The target is a DUF1326 domain-containing protein from the Terrabacteria group.

Target sequence: MAWRMKAKYYEACNCEFGCPCNMSGFPTYGKCEGVVAFSVTEGEKDGVDLAGVKVVGGAKWPGAIHEGNGALVIFVDGNEEQRQAMVPILTAEDPGLPWEILASTFTDIHGPFFEPIEITETDGGPRVRVGEKVDVAWQAFTNPVTGERHEPHMVLKDGFIFQDGLIGTTSAFRVDADGVSMEHPNKNSYLAEVEWSSENRLAPAEGAGRF

Starting minibinder: NAKKYVEAVVKLALRIFQNITKYTDSDNFEIVEDLSKYVDEKKDEFEEQLEEVSEEYGLNAYLEDDKLYMGRPR

Structure prediction before any mutation:
């Protein structure tokens, strides 16, 4: 099924600032544990309006993401019709990047759980919550001399998720949901605006994975 | 305090750059920061420090259109 969306994208992980994983590198500490979240600003699939859908995924890989064997806990906040449209996108049953690559890396999937996702703007940056299960608070860097914000961007010429991400850190980072748990405050984060669609997909031999 | 401000900006970008390049050989990225709010009276200090960092660490760091850029040399 053809689909497209634009979203505000939030990422946090256990790597040092900048996170080499987005550049096909290896995780700073040998394993990769992180949260991705997004809030659809406009989009559709087969006549279903996706605007307002929110997604949160907490993920753990024992090594690099591309080495697979990951565990995922995933939440979708939308009405019933939106959930039915969104889940096949996230599992790559309806092909398109970045989900074709990400979905292929998991062997242990928890959910989808259909619960409210709260994304709030604070003075330090956005904060993402799923009840008592997920709490991730993006935090801008500050200049230690002036106290003013630093806003360094990572510009990725051929990024498969985003091409321009605001680099930051986190003041809170905790997931404890369905046996998947992690806690990595004061490590890497990104904020980005993303545009994804089924028109940007892998060739069948490269990555349409079973999930 | 202007010199210390410039040092802090450059040091953060360098820290991020080094965190990445230790774990990947990719050159398809740049660290970019818009400094137009601050750069007018600090431009010479930025340019001097970015040139020094470029030479010391073998990287490509410069100021263009009031933005800091840092990446691998081409």
């Amino acid at each position: 099924m053809a689909w497209r969306m634009k979203a505000k994208y939030y990422e946090a992980c256990n790597c040092e600032f900048g996170c080499p994983c987005n550049m096909s590198g290896f995780p700073t500490y040998g394993k990769c544990e992180g949260v991705v979240a997004f809030s659809v600003t406009e989009g559709e699939k087969d006549g279903v309006d996706l605007a307002g859908v929110k997604v949160v995924g907490g993920a753990k890989w024992p090594g690099a993401i591309h080495e697979g064997n990951g565990a995922l806990v995933i939440f979708v906040d939308g009405n019933e019709e939106q959930r039915q449209a969104m889940v096949p996108i996230l599992t790559a049953e309806d092909p398109g990047l970045p989900w074709e690559i990400l979905a292929s890396t998991f062997t242990d999937i928890h959910g989808p759980f259909f619960e409210p996702i709260e994304i709030t703007e604070t003075d330090g940056g956005p904060r993402v919550r799923v009840g008592e299960k997920v709490d991730v608070a993006w935090q801008a860097f500050t200049n230690p001399v002036t106290g003013e914000r630093h806003e360094p961007h990572m510009v990725l010429k051929d990024g498969f998720i985003f091409q321009d991400g605001l680099i930051g850190t986190t003041s809170a980072f905790r997931v404890d949901a369905d046996g998947v748990s992690m806690e990595h405050p004061n490590k890497n984060s990104y904020l980005a605006e993303v545009e994804w669609s089924s028109e940007n997909r892998l060739a069948p031999a490269e990555g349409a994975g079973r999930f | 305090n202007a010199k210390k401000y410039v040092e802090a900006v450059v040091k953060l970008a360098l820290r991020i750059f080094q965190n990445i390049t230790k774990y990947t050989d990719s050159d398809n990225f740049e660290i970019v920061e818009d400094l137009s709010k601050y750069v007018d009276e600090k431009k010479d200090e930025f340019e001097e420090q970015l040139e020094e960092v470029s030479e010391e660490y073998g990287l490509n760091a410069y100021l263009e259109d009031d933005k800091l850029y840092m990446g691998r040399p081409r």

All structures and binding effects described here come from computation rather than measurement.

The first candidate changes Y to H at position 23, S to Y at 26 and E to M at 33. The modelled interface improves. Ending the binder's first helix, H23 keeps a backbone bond to target F26 and adds packing there. The larger loop residue Y26 reaches the backbone of target D158, while strand residue M33 trades hydrogen bonds for packing against target H150. Any of these could contribute, and all carry forward into the template, the best design so far.

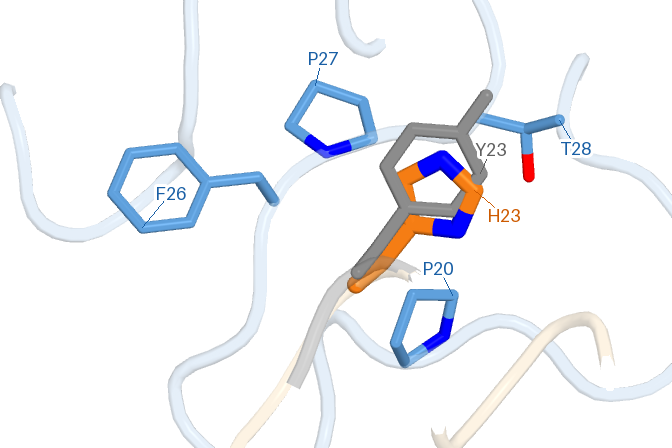
Y to H at position 23 beside target P20, F26 and T28, with the old side chain gray, the new orange and the target blue. Throughout, dashed lines are the polar contacts of just the one model drawn; the discussion ignores those that don't recur across predictions.

Mutating A to M at position 8, N to Q at 28 and F to M at 29 is predicted to diminish binding. Helix residue M8 still touches only target P144, and loop residue Q28 loses a hydrogen bond to target D158. Strand residue M29 keeps target M23 and M154 and adds L156, but a flexible chain may fill this site less well than a ring. The template stays.

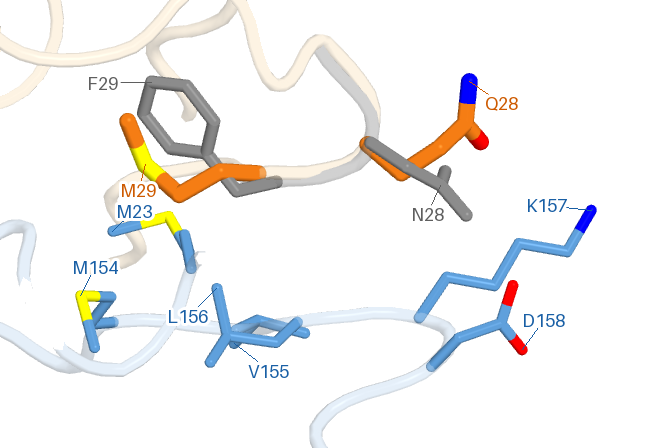
F to M at 29 and N to Q at 28, near target M23, M154, L156 and D158.

With L to N at position 12, I to M at 16 and V to A at 32, the predicted effect is negative. In the binder's helix, polar N12 gives up target F141 and P152, although M16 touches both. Strand residue A32 keeps its backbone bond but no longer reaches target V155. Lost hydrophobic packing is a plausible cause.

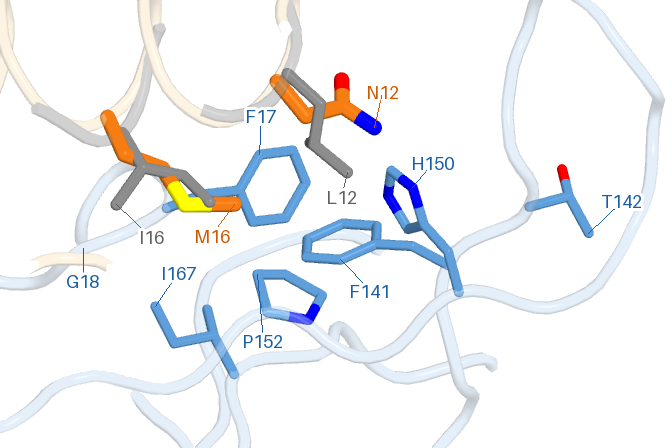
I to M at 16 and L to N at 12, near target F17, F141 and P152.

The next candidate changes Y to E at position 5, N to G at 28 and E to K at 56. Predicted binding is essentially unchanged, so the template stays. Helix residue E5 loses target E148 and H150, and G28 loses target D158, yet their backbone bonds to target N143 and K157 survive. Binder position 56, in the second helix, makes no lasting contact either way.

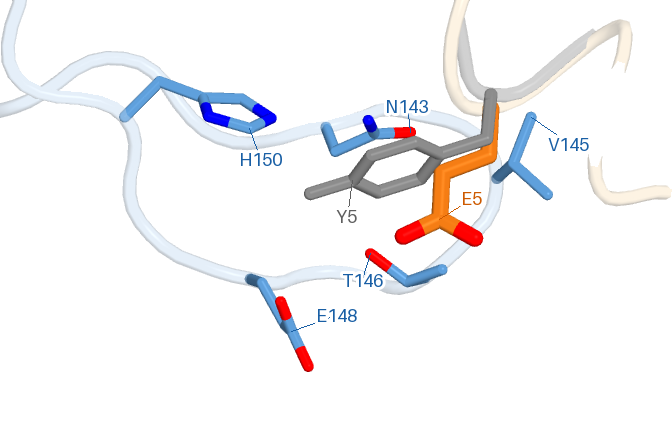
Y to E at 5, near target N143, T146, E148 and H150.

Changing N to S at position 28, M to W at 33 and Y to N at 38 leaves the modelled interface about as good. Binder S28 drops its bonds to target K157 and D158, suggesting they are dispensable. Binder W33 covers the same target residues as methionine, and loop residue N38 replaces packing on target E148 with a hydrogen bond.

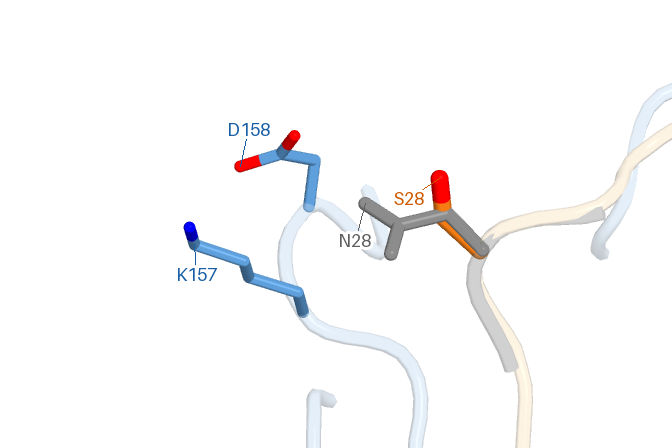
N to S at 28, beside target K157 and D158.

Next come H to W at position 23, T to W at 24, F to M at 29 and V to T at 32. The modelled interface deteriorates sharply. Binder W23 loses the backbone bond to target F26, and loop residue W24 loses the one to target M23, so two bulky rings may not fit here. Binder M29 again adds target L156, while T32 stops packing on target V155.

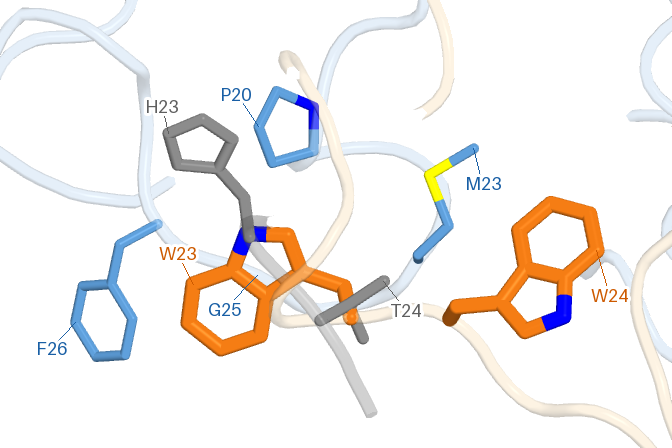
H to W at 23 and T to W at 24 near target P20, M23 and F26, with the old binder laid onto the new pose.

For K to L at position 4, Y to E at 5, F to W at 29 and Y to F at 38, the predicted effect is neutral. Helix position 4 only grazes target V145 with either side chain, and binder E5 again keeps its backbone bond. Binder W29 trades target M154 for L156, and F38 still lies against target E148. Both sites seem to accept another aromatic ring.

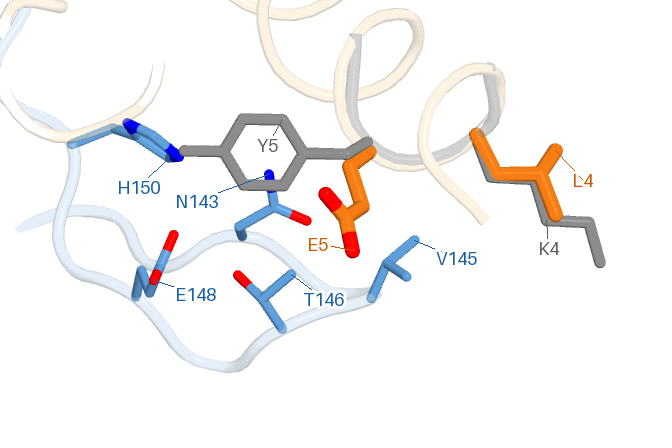
Y to E at 5 and K to L at 4, near target N143, V145 and T146.

Combining V to I at position 9, N to F at 19, H to Q at 23 and E to F at 30 is expected to reduce affinity greatly. In the template's helix, N19 hydrogen-bonds to target T28 and the backbone of E16, F17 and G18. A phenyl ring cannot make these bonds, a likely cause. Binder Q23 also loses packing, while helix residue I9 and strand residue F30 keep the old contacts.

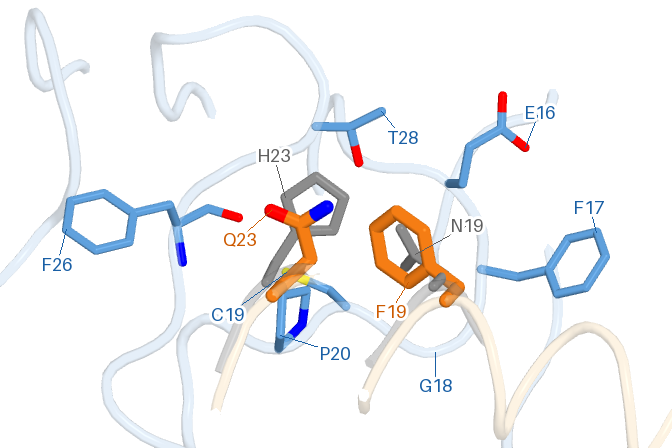
N to F at 19 and H to Q at 23, near target E16, G18, F26 and T28.

Another candidate has V to I at position 9, N to F at 19 and I to E at 20. The predicted effect is strongly negative. Binder I9 still touches target H150, and F19 again forfeits the asparagine's bonds. Helix residue E20 bonds to the backbone of target C19 but puts a charge beside hydrophobic target M23, which may add to the cost.

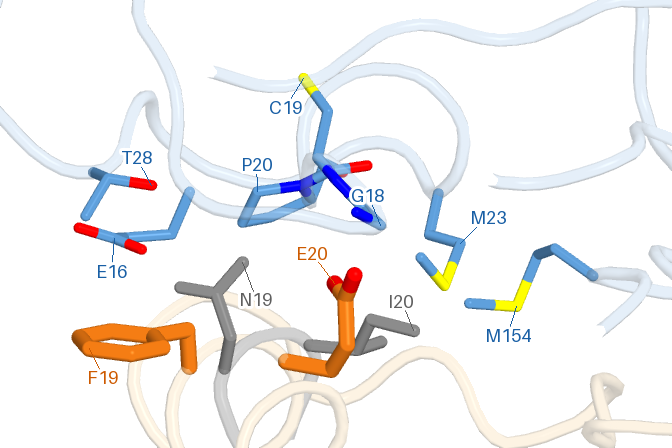
N to F at 19 and I to E at 20, near target E16, C19 and M23.

Together, I to V at position 20, N to G at 28, V to I at 39 and Y to F at 57 are predicted to boost binding. The smaller binder V20 keeps target G18 and M23 but releases M154. Binder G28 keeps its backbone bond to target K157, whose backbone binder Y26 now also reaches. Loop residue I39 and second-helix residue F57 have no stable target contact. These contacts do not clearly explain the gain, but all four mutations enter the template.

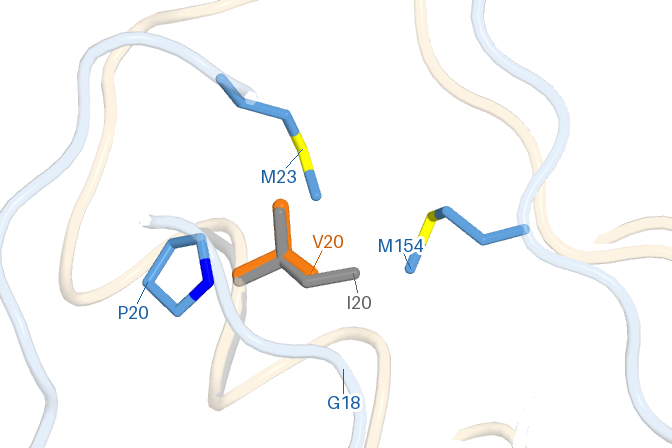
I to V at 20, near target G18, M23 and M154.

Predicted affinity holds steady with A to D at position 2, K to A at 4 and A to V at 13. These binder helix positions touch the target faintly or not at all, before and after, which probably explains their tolerance. The template is retained.

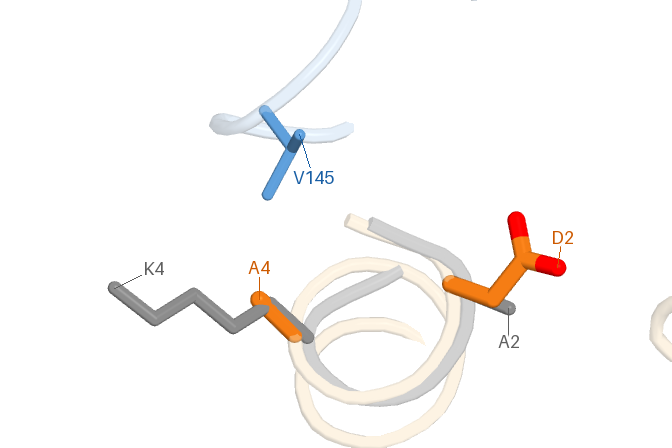
K to A at 4 and A to D at 2, with target V145.

After V to R at position 9, R to Q at 15 and T to S at 24, the modelled interface deteriorates. Binder R9 gains a salt bridge with target E148, but neutral Q15, further along the helix, loses one with target E16. Binder S24 keeps its hydrogen bond yet, lacking threonine's methyl group, stops packing on target P20 and M23. The losses apparently outweigh the gain.

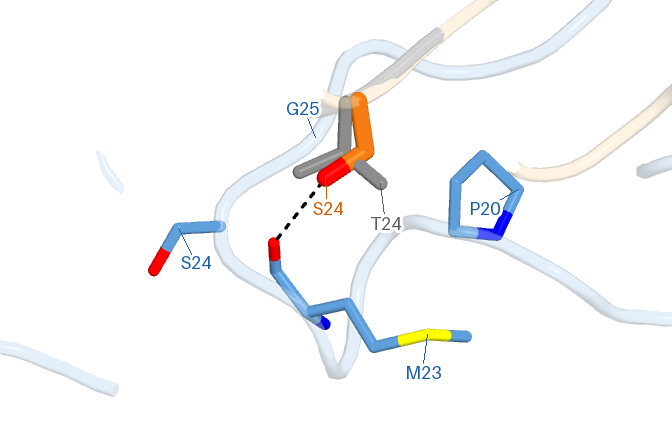
T to S at 24, beside target P20 and M23.

Mutating Y to L at position 5, A to F at 8 and R to N at 15 is expected to reduce affinity. Binder F8 spreads further along the target loop around P144, but L5 loses its bonds to target N143 and E148. Binder N15 loses target E16 and F17 entirely, again suggesting that arginine's reach and charge matter.

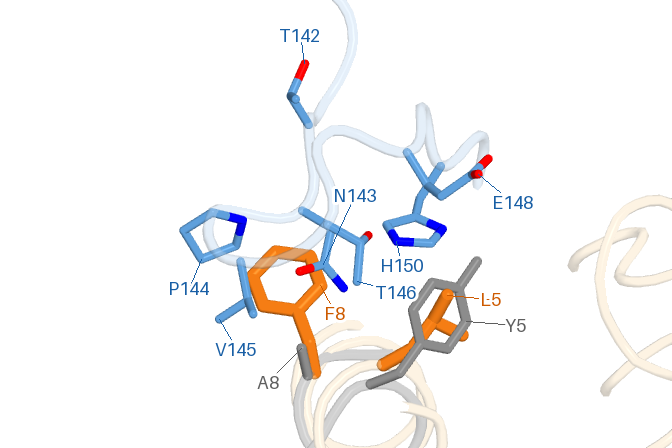
Y to L at 5 and A to F at 8, near target N143, P144 and E148.

With Y to F at position 5, E to D at 30 and Y to K at 38, predicted binding hardly moves, and the template stays. Binder F5 packs on target E148 instead of bonding to it, so the hydroxyl seems optional. Binder D30 keeps its backbone pairing with target V155, and K38 still reaches target R149 and H150.

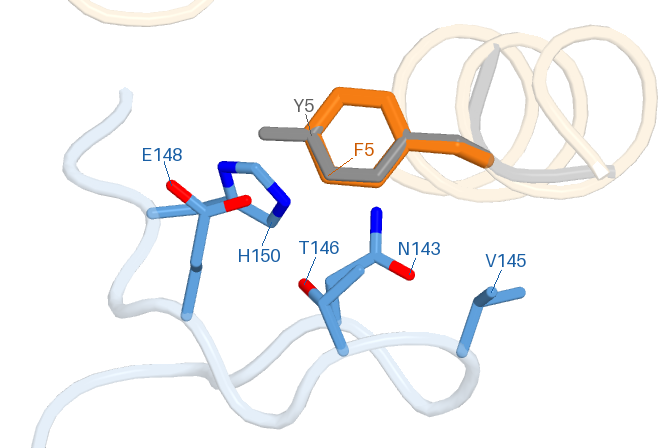
Y to F at 5, near target N143, E148 and H150.

Changing R to Q at position 15, I to Y at 16, N to D at 19 and Y to W at 26 is predicted to diminish binding severely. The binder cannot be placed reliably, so its new contacts are unknown. Binder Q15 removes the charge facing target E16, Y16 may crowd target F17, and D19 may repel target E16 while lacking asparagine's hydrogen-bond donor. Binder W26 replaces a tyrosine bonded to target D158.

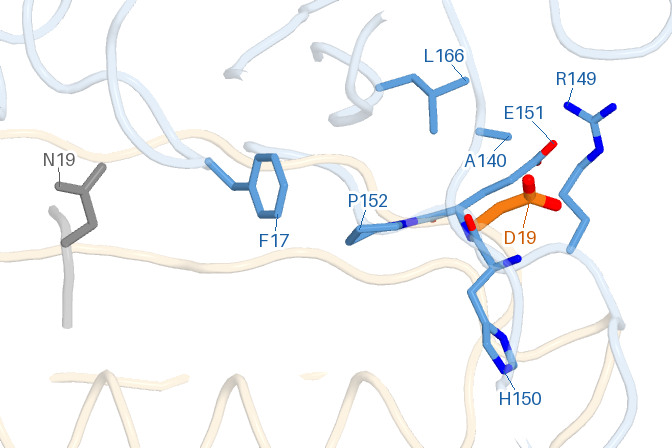
N to D at 19, with the variant laid onto the earlier pose and target F17, H150 and P152 drawn.

The best design is the template from the tenth candidate, with a confidently modelled interface and far better predicted binding than the start. It carries H23, Y26 and M33, plus V20, G28, I39 and F57.

Final sequence: NAKKYVEAVVKLALRIFQNVTKHTDYDGFEIVMDLSKYIDEKKDEFEEQLEEVSEEFGLNAYLEDDKLYMGRPR

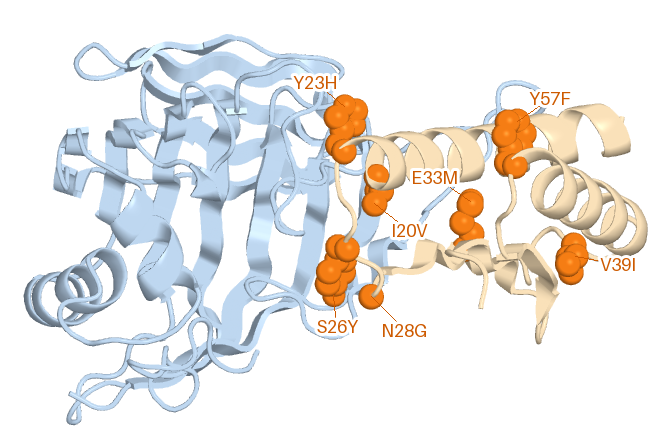
The final complex, with the target pale blue, the binder pale orange and side chains that differ from the start as orange spheres.

Although every mutation was tested alongside others, the predictions favor a consistent pattern. The binder's helix needs hydrophobic L12 and I16 against target F17, F141 and P152, positive R15 beside target E16, and N19 bonding to the neighboring target backbone. Around target P20 and M23, they favor compact, nonpolar V20, with H23 and T24 holding the backbone and Y26 reaching target D158. The binder's strand pairs with target H153 and V155 through positions 32 and 30, supported by an aromatic ring at 29, valine at 32 and a sizeable nonpolar side chain at 33.

Binder positions 2, 4, 5, 13, 28, 30 and 38 accept some variety. The predictions argue against bulky rings at 19 or at both 23 and 24, a charge at 20, a polar residue at 12 and losing the arginine at 15.